Student: How does a small helical binder grip a surface where oily side chains lie among histidines and acidic groups? The target is a TubC N-terminal docking domain-containing protein from Rhodoferax antarcticus.

Its sequence is: MTPAEMLADLFHDDIDVRLADDGLNVVVSAPTGKLTDHHRRLVRGSKPELIGFLLDVERTTALLIAAAMRCCDRHGDGAQARDDMRQQCKDTPPHLRQDLLDHFNGKPANH

The starting 75-residue minibinder is: MSEDELVEKLAKLIDEYGKDLSEREKKYVLNFIRIIIRSYRHGMSEETKKEKLRSLLKGVKNAEEMIEKILSYLR

Here is the predicted structure of the unmutated complex.
Amino acid sequence: MTPAEMLADLFHDDIDVRLADDGLNVVVSAPTGKLTDHHRRLVRGSKPELIGFLLDVERTTALLIAAAMRCCDRHGDGAQARDDMRQQCKDTPPHLRQDLLDHFNGKPANH
Amino acid sequence: MSEDELVEKLAKLIDEYGKDLSEREKKYVLNFIRIIIRSYRHGMSEETKKEKLRSLLKGVKNAEEMIEKILSYLR
């Protein structure tokens, strides 16, 4: 199971995983009753892979926002539309941000 | 159709087809579809849109029917 697949499964169960402030650990959060010992064992068993992936997500997020702003430039978008797009990128779950980046980096339709 | 009308139609469609999705997942599916739609206005082929929607909607029952309805709202 890849880190992205693991985060998608956890996201389905309302469980978030993010880097701790020190960048050396992960923080798991969920509504009361959602986080089980199974989830804790899963995260603990894949901790190095999750840290590596979440560090990659930080870089992917910067690239995603830059690509989205270039899309806004091509469309002539104003300040409000740019702010909306920036927020949509930041609101995208970590495991989906590469897919969204790939979308913006895709080629135009070919005739 | 207004942007608000389109968003409302998409939200209802996601509720209909995405019964197995959590509320958080439905929100992000809607968000991603809205971004795809914006790209449509700038020349993305219908086949490319279908491919992106299939990837997004992997695991949704009757996803192909849902995709055709999404595309119909854009025409």

Tutor: It has to cover the oily patches while giving the polar groups partners. The binder lays its second helix across the site, with the third helix contributing at one edge. All structures and binding changes here come from computer prediction, with nothing measured in a lab.

Student: The first mutant is I36M+K52R. The binder's I36 only grazes the target's H103, while K52 rests against it. What happens?

Tutor: Predicted binding is stronger, and this becomes the current lead. M36 settles against H103, and R52 hydrogen-bonds to that histidine's side chain and backbone, and to the backbone of the target's K107. Flexible methionine and donor-rich arginine both plausibly help, but their shares can't be separated. The binder's Y28 also trades the target's F11 and D91 for L96.

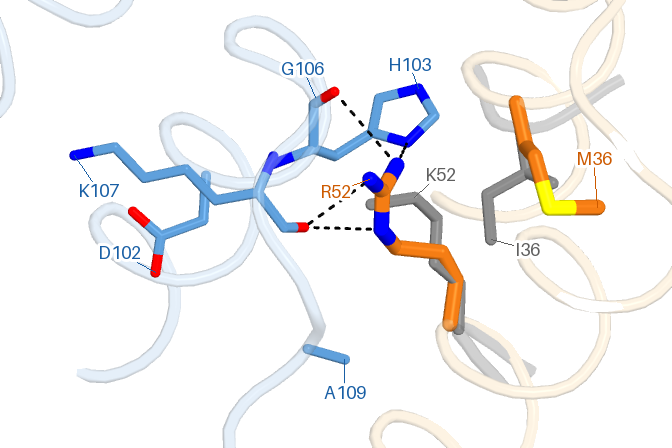
I36M+K52R near the target's H103 and K107, with old side chains gray, new ones orange and target residues blue. Each close-up shows one of several predicted models, with close polar atoms joined by dashes; the text counts only contacts that most of the models share.

Student: What about R52Y, replacing the arginine that bonds to the target's H103 and K107?

Tutor: It is predicted to be harmful. Tyrosine lies against H103 and P108 but makes none of those hydrogen bonds, so ring contact seems a poor substitute.

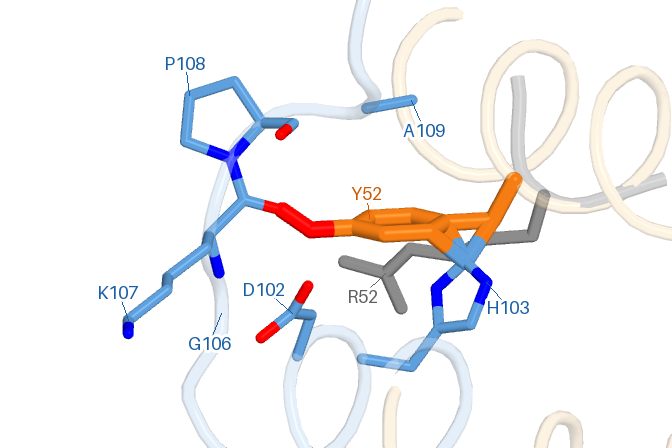
R52Y with the target's H103, K107 and P108.

Student: The binder's E25 touches the target's F11 and H12, hydrogen-bonding to H12. Does E25D matter?

Tutor: Predicted binding is much weaker, and no reliable pose emerges. Aspartate keeps the charge but is one carbon shorter, so it may fail to reach H12, though there is no trustworthy structure to confirm that.

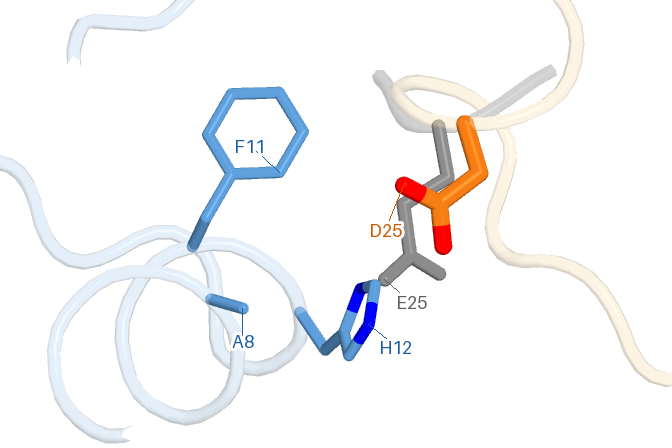
E25D beside the target's A8, F11 and H12.

Student: S39A removes a hydroxyl that hydrogen-bonds to the target's H103. How does it fare?

Tutor: Predicted binding is weaker. Alanine touches the target's F104 instead, and the binder's H42 leaves the target's H75. The binder's Y40 gains a bond to the H103 backbone, but that apparently doesn't make up for the serine.

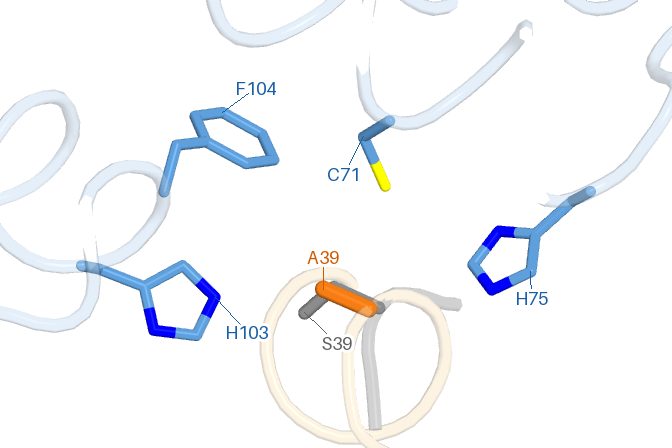
S39A among the target's H75, H103 and F104.

Student: And R52L, in place of the arginine bonded to the target's H103 and K107?

Tutor: This edit is predicted to be harmful. Leucine still touches H103, but a hydrocarbon side chain can't donate hydrogen bonds, which is the likely cost. The binder's H42 again loses the target's H75.

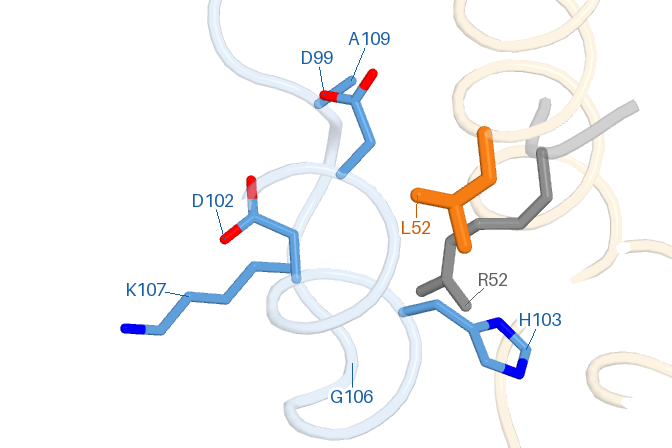
R52L near the target's H103 and K107.

Student: The binder's N31 leans on the target's Q88 and hydrogen-bonds to it. What does N31E do?

Tutor: It is predicted to be harmless, with no gain, so N31 stays. Glutamate also bonds to Q88, suggesting that either polar group can partner that amide.

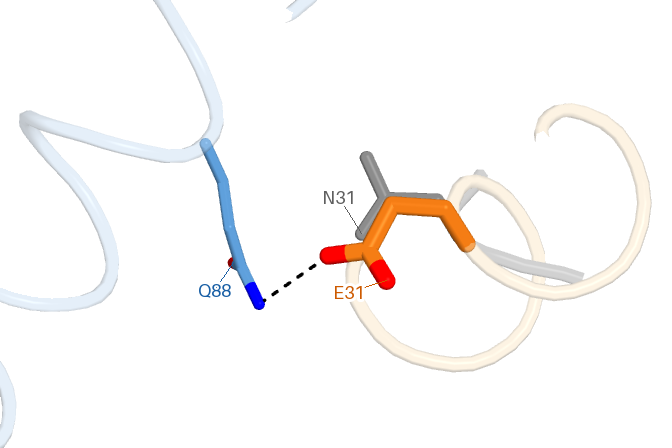
N31E facing the target's Q88.

Student: R52H puts an imidazole where arginine bonds to the target's H103 and K107. What is the outcome?

Tutor: Weaker predicted binding. Histidine keeps the bonds to the H103 side chain and K107 backbone, and touches the target's A109. The bond to the H103 backbone goes, as does the binder's H42 contact with H75. Hydrogen bonding alone seems insufficient, and arginine's reach or charge may count too.

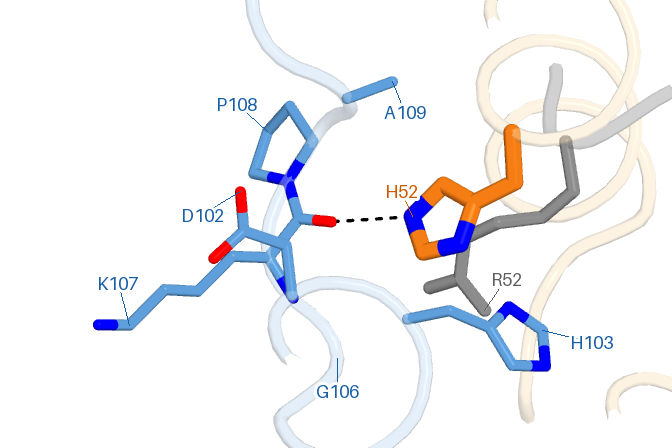
R52H with the target's H103, K107 and A109.

Student: The binder's M44 sits in a loop and rests on the target's H103. What about M44S?

Tutor: The edit is predicted to be harmful. Serine makes no lasting target contact, and the binder's R52 loses its bond to the H103 side chain. Methionine may help hold that cluster together.

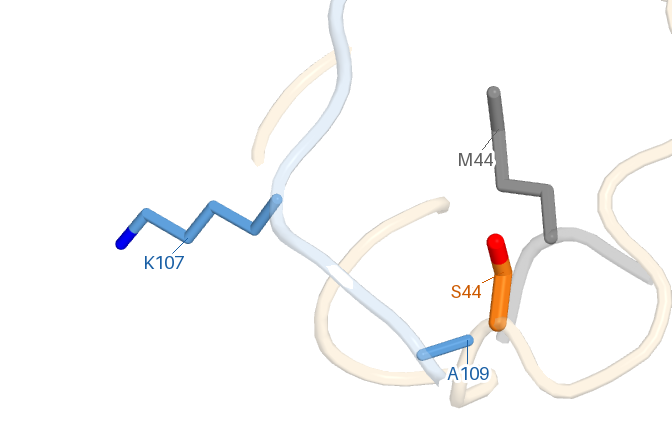
M44S near the target's K107 and A109, with the old binder overlaid on the new pose.

Student: Next is R24Q+I35Q. The binder's R24 forms salt bridges with the target's D14 and D16 and bonds to the F11 backbone. I35 nestles among the target's M85, Q88, L100 and F104.

Tutor: Predicted binding is far weaker. Q24 still hydrogen-bonds to D14 but has no charge for salt bridges. Q35 bonds to Q88 and gives up L100 and F104, while the binder's R38 loses its salt bridge to the target's D77. Lost charge pairing and a polar group in an oily pocket could each be responsible.

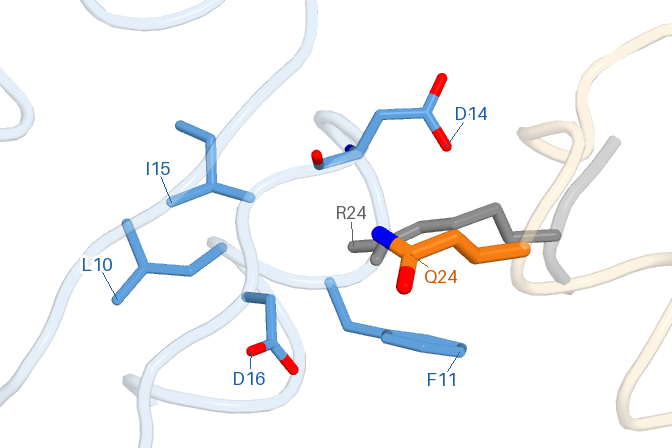
R24Q beside the target's F11, D14 and D16.

Student: How about R41K, where the binder's arginine lies against the target's H75?

Tutor: Predicted binding is about the same, and the current lead stands. Lysine only brushes H75, so that arginine contact probably contributes little.

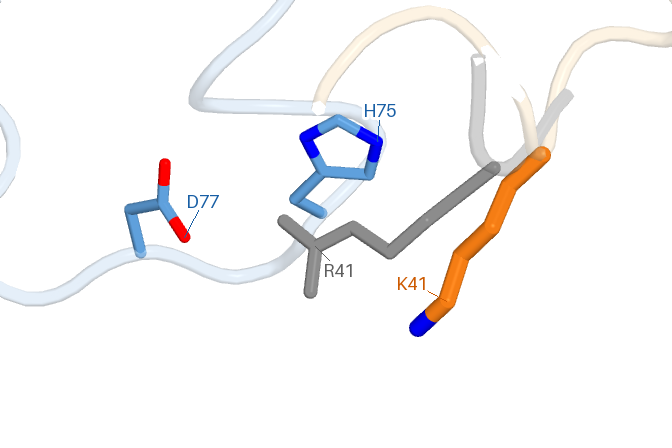
R41K near the target's H75 and D77.

Student: The binder's Y28 covers the target's T92, P93 and L96. What does Y28W bring?

Tutor: It is predicted to be harmless, and isn't kept. Tryptophan holds T92 and P93 and swaps L96 for F11 and D91. The larger ring seems to offer no net advantage.

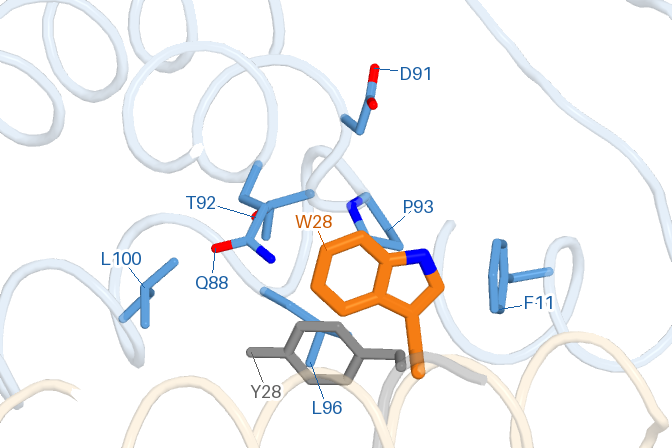
Y28W among the target's F11, D91, T92, P93 and L96.

Student: E25T+R41Q changes both the glutamate bonded to the target's H12 and the arginine on its H75. What follows?

Tutor: Predicted binding weakens, and the pose shifts. T25 leaves H12 and bonds to the target's D14, which loses its salt bridge with the binder's R24. Q41 merely skims the target's H103. I suspect position 25, given E25D, but neither edit appears alone.

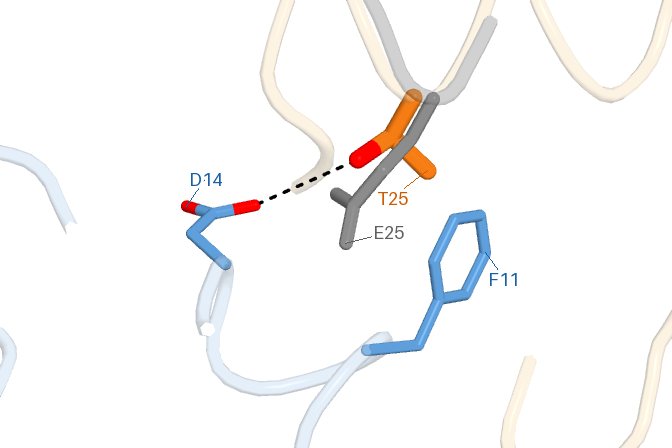
E25T near the target's F11 and D14, with the old binder overlaid on the new pose.

Student: E25K reverses the charge that sits against the target's F11 and H12. And the result?

Tutor: It is predicted to be very harmful, leaving no dependable pose. Lysine has length but can't accept a hydrogen bond, and the target's D13 and D14 might repel it. Together with E25D, this suggests that both reach and an acidic tip matter.

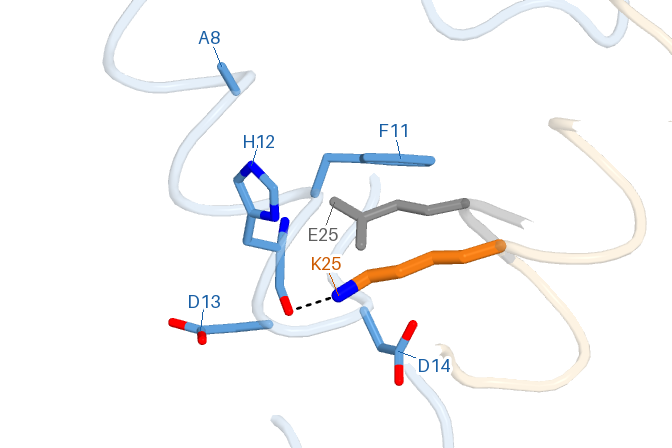
E25K with the target's F11, H12, D13 and D14.

Student: What of E25A+Y28H? The glutamate holds the target's F11 and H12, and the tyrosine covers its T92, P93 and L96.

Tutor: Predicted binding is much weaker, and the binder can't be placed with confidence. Losing glutamate could be enough, judging by the other edits there, so this says little about histidine at 28.

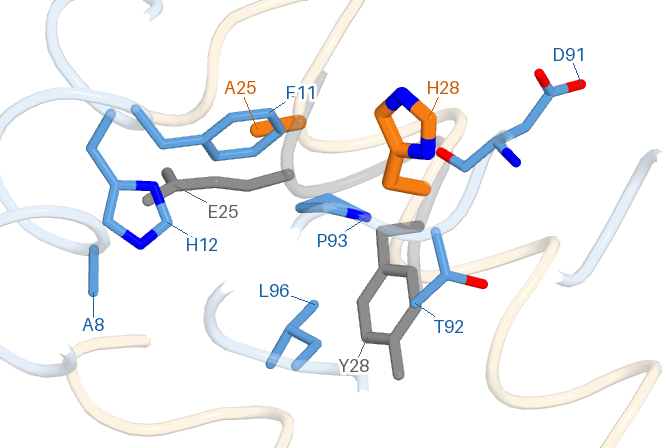
E25A+Y28H near the target's F11, H12, T92 and P93.

Student: Then comes S22T+I35Y. The binder's loop residue S22 hardly meets the target's F11, H12 and D14, while I35 fills the pocket of M85, Q88, L100 and F104.

Tutor: The pair is predicted to be harmful. T22 rests on H12, and Y35 keeps M85, L100 and F104 but loses Q88. The binder's H42 also leaves H75. Tyrosine may be too bulky for the pocket, though threonine could share the blame.

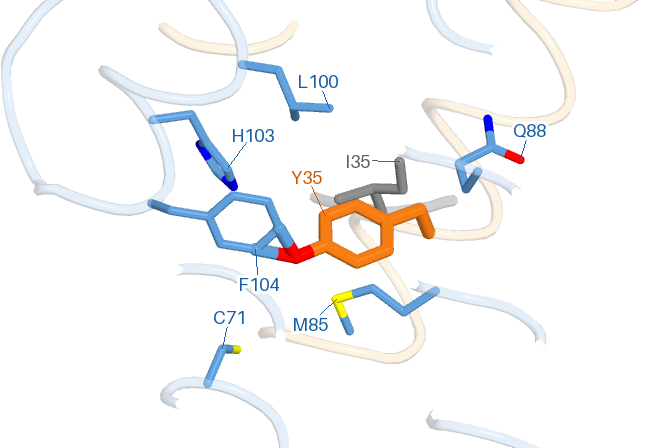
I35Y among the target's M85, Q88, L100 and F104.

Student: Y28N replaces the ring on the target's T92, P93 and L96 with a small amide. How does that go?

Tutor: It is predicted to be helpful and joins the current lead. N28 touches only P93, so its own contacts don't explain the gain. However, the binder's N31 now bonds to the target's Q88 backbone, and F32 meets the target's D99. Removing the ring may let the helix seat differently.

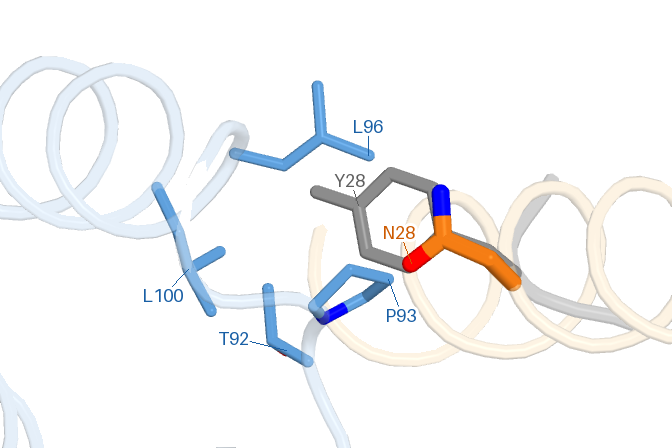
Y28N beside the target's T92, P93 and L96.

Student: The binder's F32 lies on the target's D99 and L100. What happens with F32Q?

Tutor: Predicted binding is much stronger, making this the current lead. Q32 hydrogen-bonds to the target's T92, although the binder's R52 loses its bond to the K107 backbone. An amide probably suits this partly polar spot better than an oily ring beside a carboxylate.

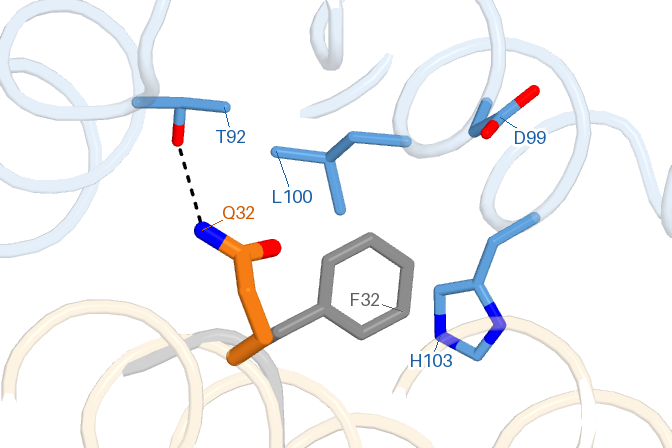
F32Q with the target's T92, D99 and L100.

Student: Now R52Y+K58E. In the current lead, R52 rests on the target's L100 and H103, and the binder's loop residue K58 is only just in touch with the target's H111.

Tutor: The combination is predicted to be very harmful, and the binder adopts a different pose. Y52 moves to the target's M85, Q88 and L100 and bonds to T92, while E58 lands near the like-charged D99. Repulsion may contribute, but R52Y was unfavorable by itself earlier, so K58E can't be singled out.

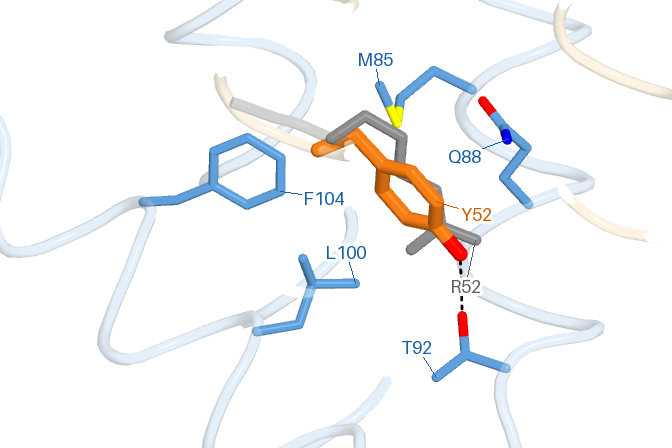
R52Y among the target's M85, Q88, T92 and L100, with the old binder overlaid on the new pose.

Student: And N28A, trimming the asparagine that touches the target's P93?

Tutor: Predicted binding is weaker. Alanine touches P93 and F11, but the binder's Q32 loses its bond to T92, and R24 loses its salt bridge to D14. Small size alone seems insufficient, and asparagine may help position its neighbors.

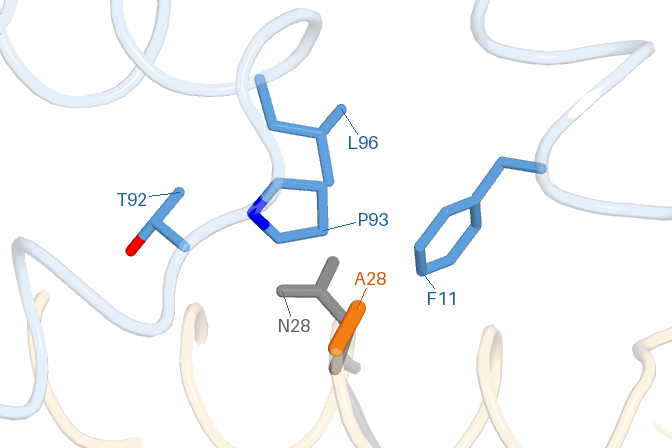
N28A near the target's F11, T92 and P93.

Student: Which design comes out best overall?

Tutor: The one carrying Y28N+F32Q+I36M+K52R. Its predicted binding is much stronger than the start's, with a confidently modelled interface.

Its sequence is: MSEDELVEKLAKLIDEYGKDLSEREKKNVLNQIRIMIRSYRHGMSEETKKERLRSLLKGVKNAEEMIEKILSYLR

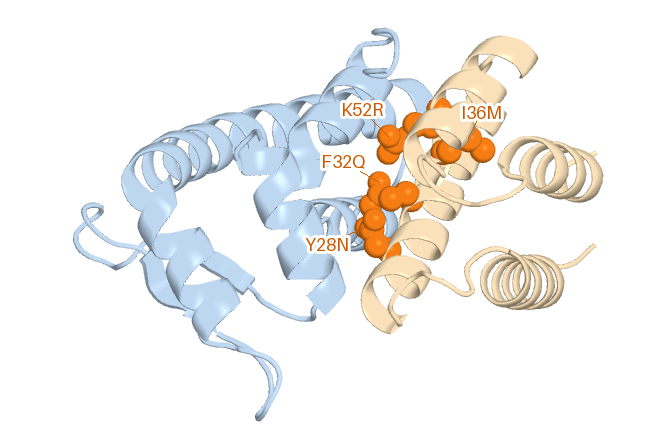
The final complex, with the target pale blue, the binder pale orange and side chains that differ from the start as orange spheres.

Student: So what does this target want from a binder?

Tutor: At one end, the predictions favor a long acidic side chain, E25, against the target's F11 and H12, beside R24 paired with the target's D14 and D16. In the middle, they favor modest amides over aromatic rings: N28 on the target's P93 and Q32 bonded to its T92. The binder's I35 fills the pocket of M85, L100 and F104, and R38 pairs with the target's D77. The support for R24 and I35 comes only from paired edits, and R38 is never varied.

Around the target's H103, they favor a small hydrogen-bonding S39, flexible M36 and M44, and a long, charged R52. That arginine ends up resting on L100 and H103, so its earlier hydrogen bonds may not be its whole value. Binder positions 31 and 41 tolerate the similar side chains tried.

The predictions argue against shortening E25 or reversing its charge, trimming S39 or M44, putting alanine at 28, and using tyrosine, leucine or histidine at 52. More tentatively, they discourage a polar or bulky residue at 35 and an acid near the target's D99.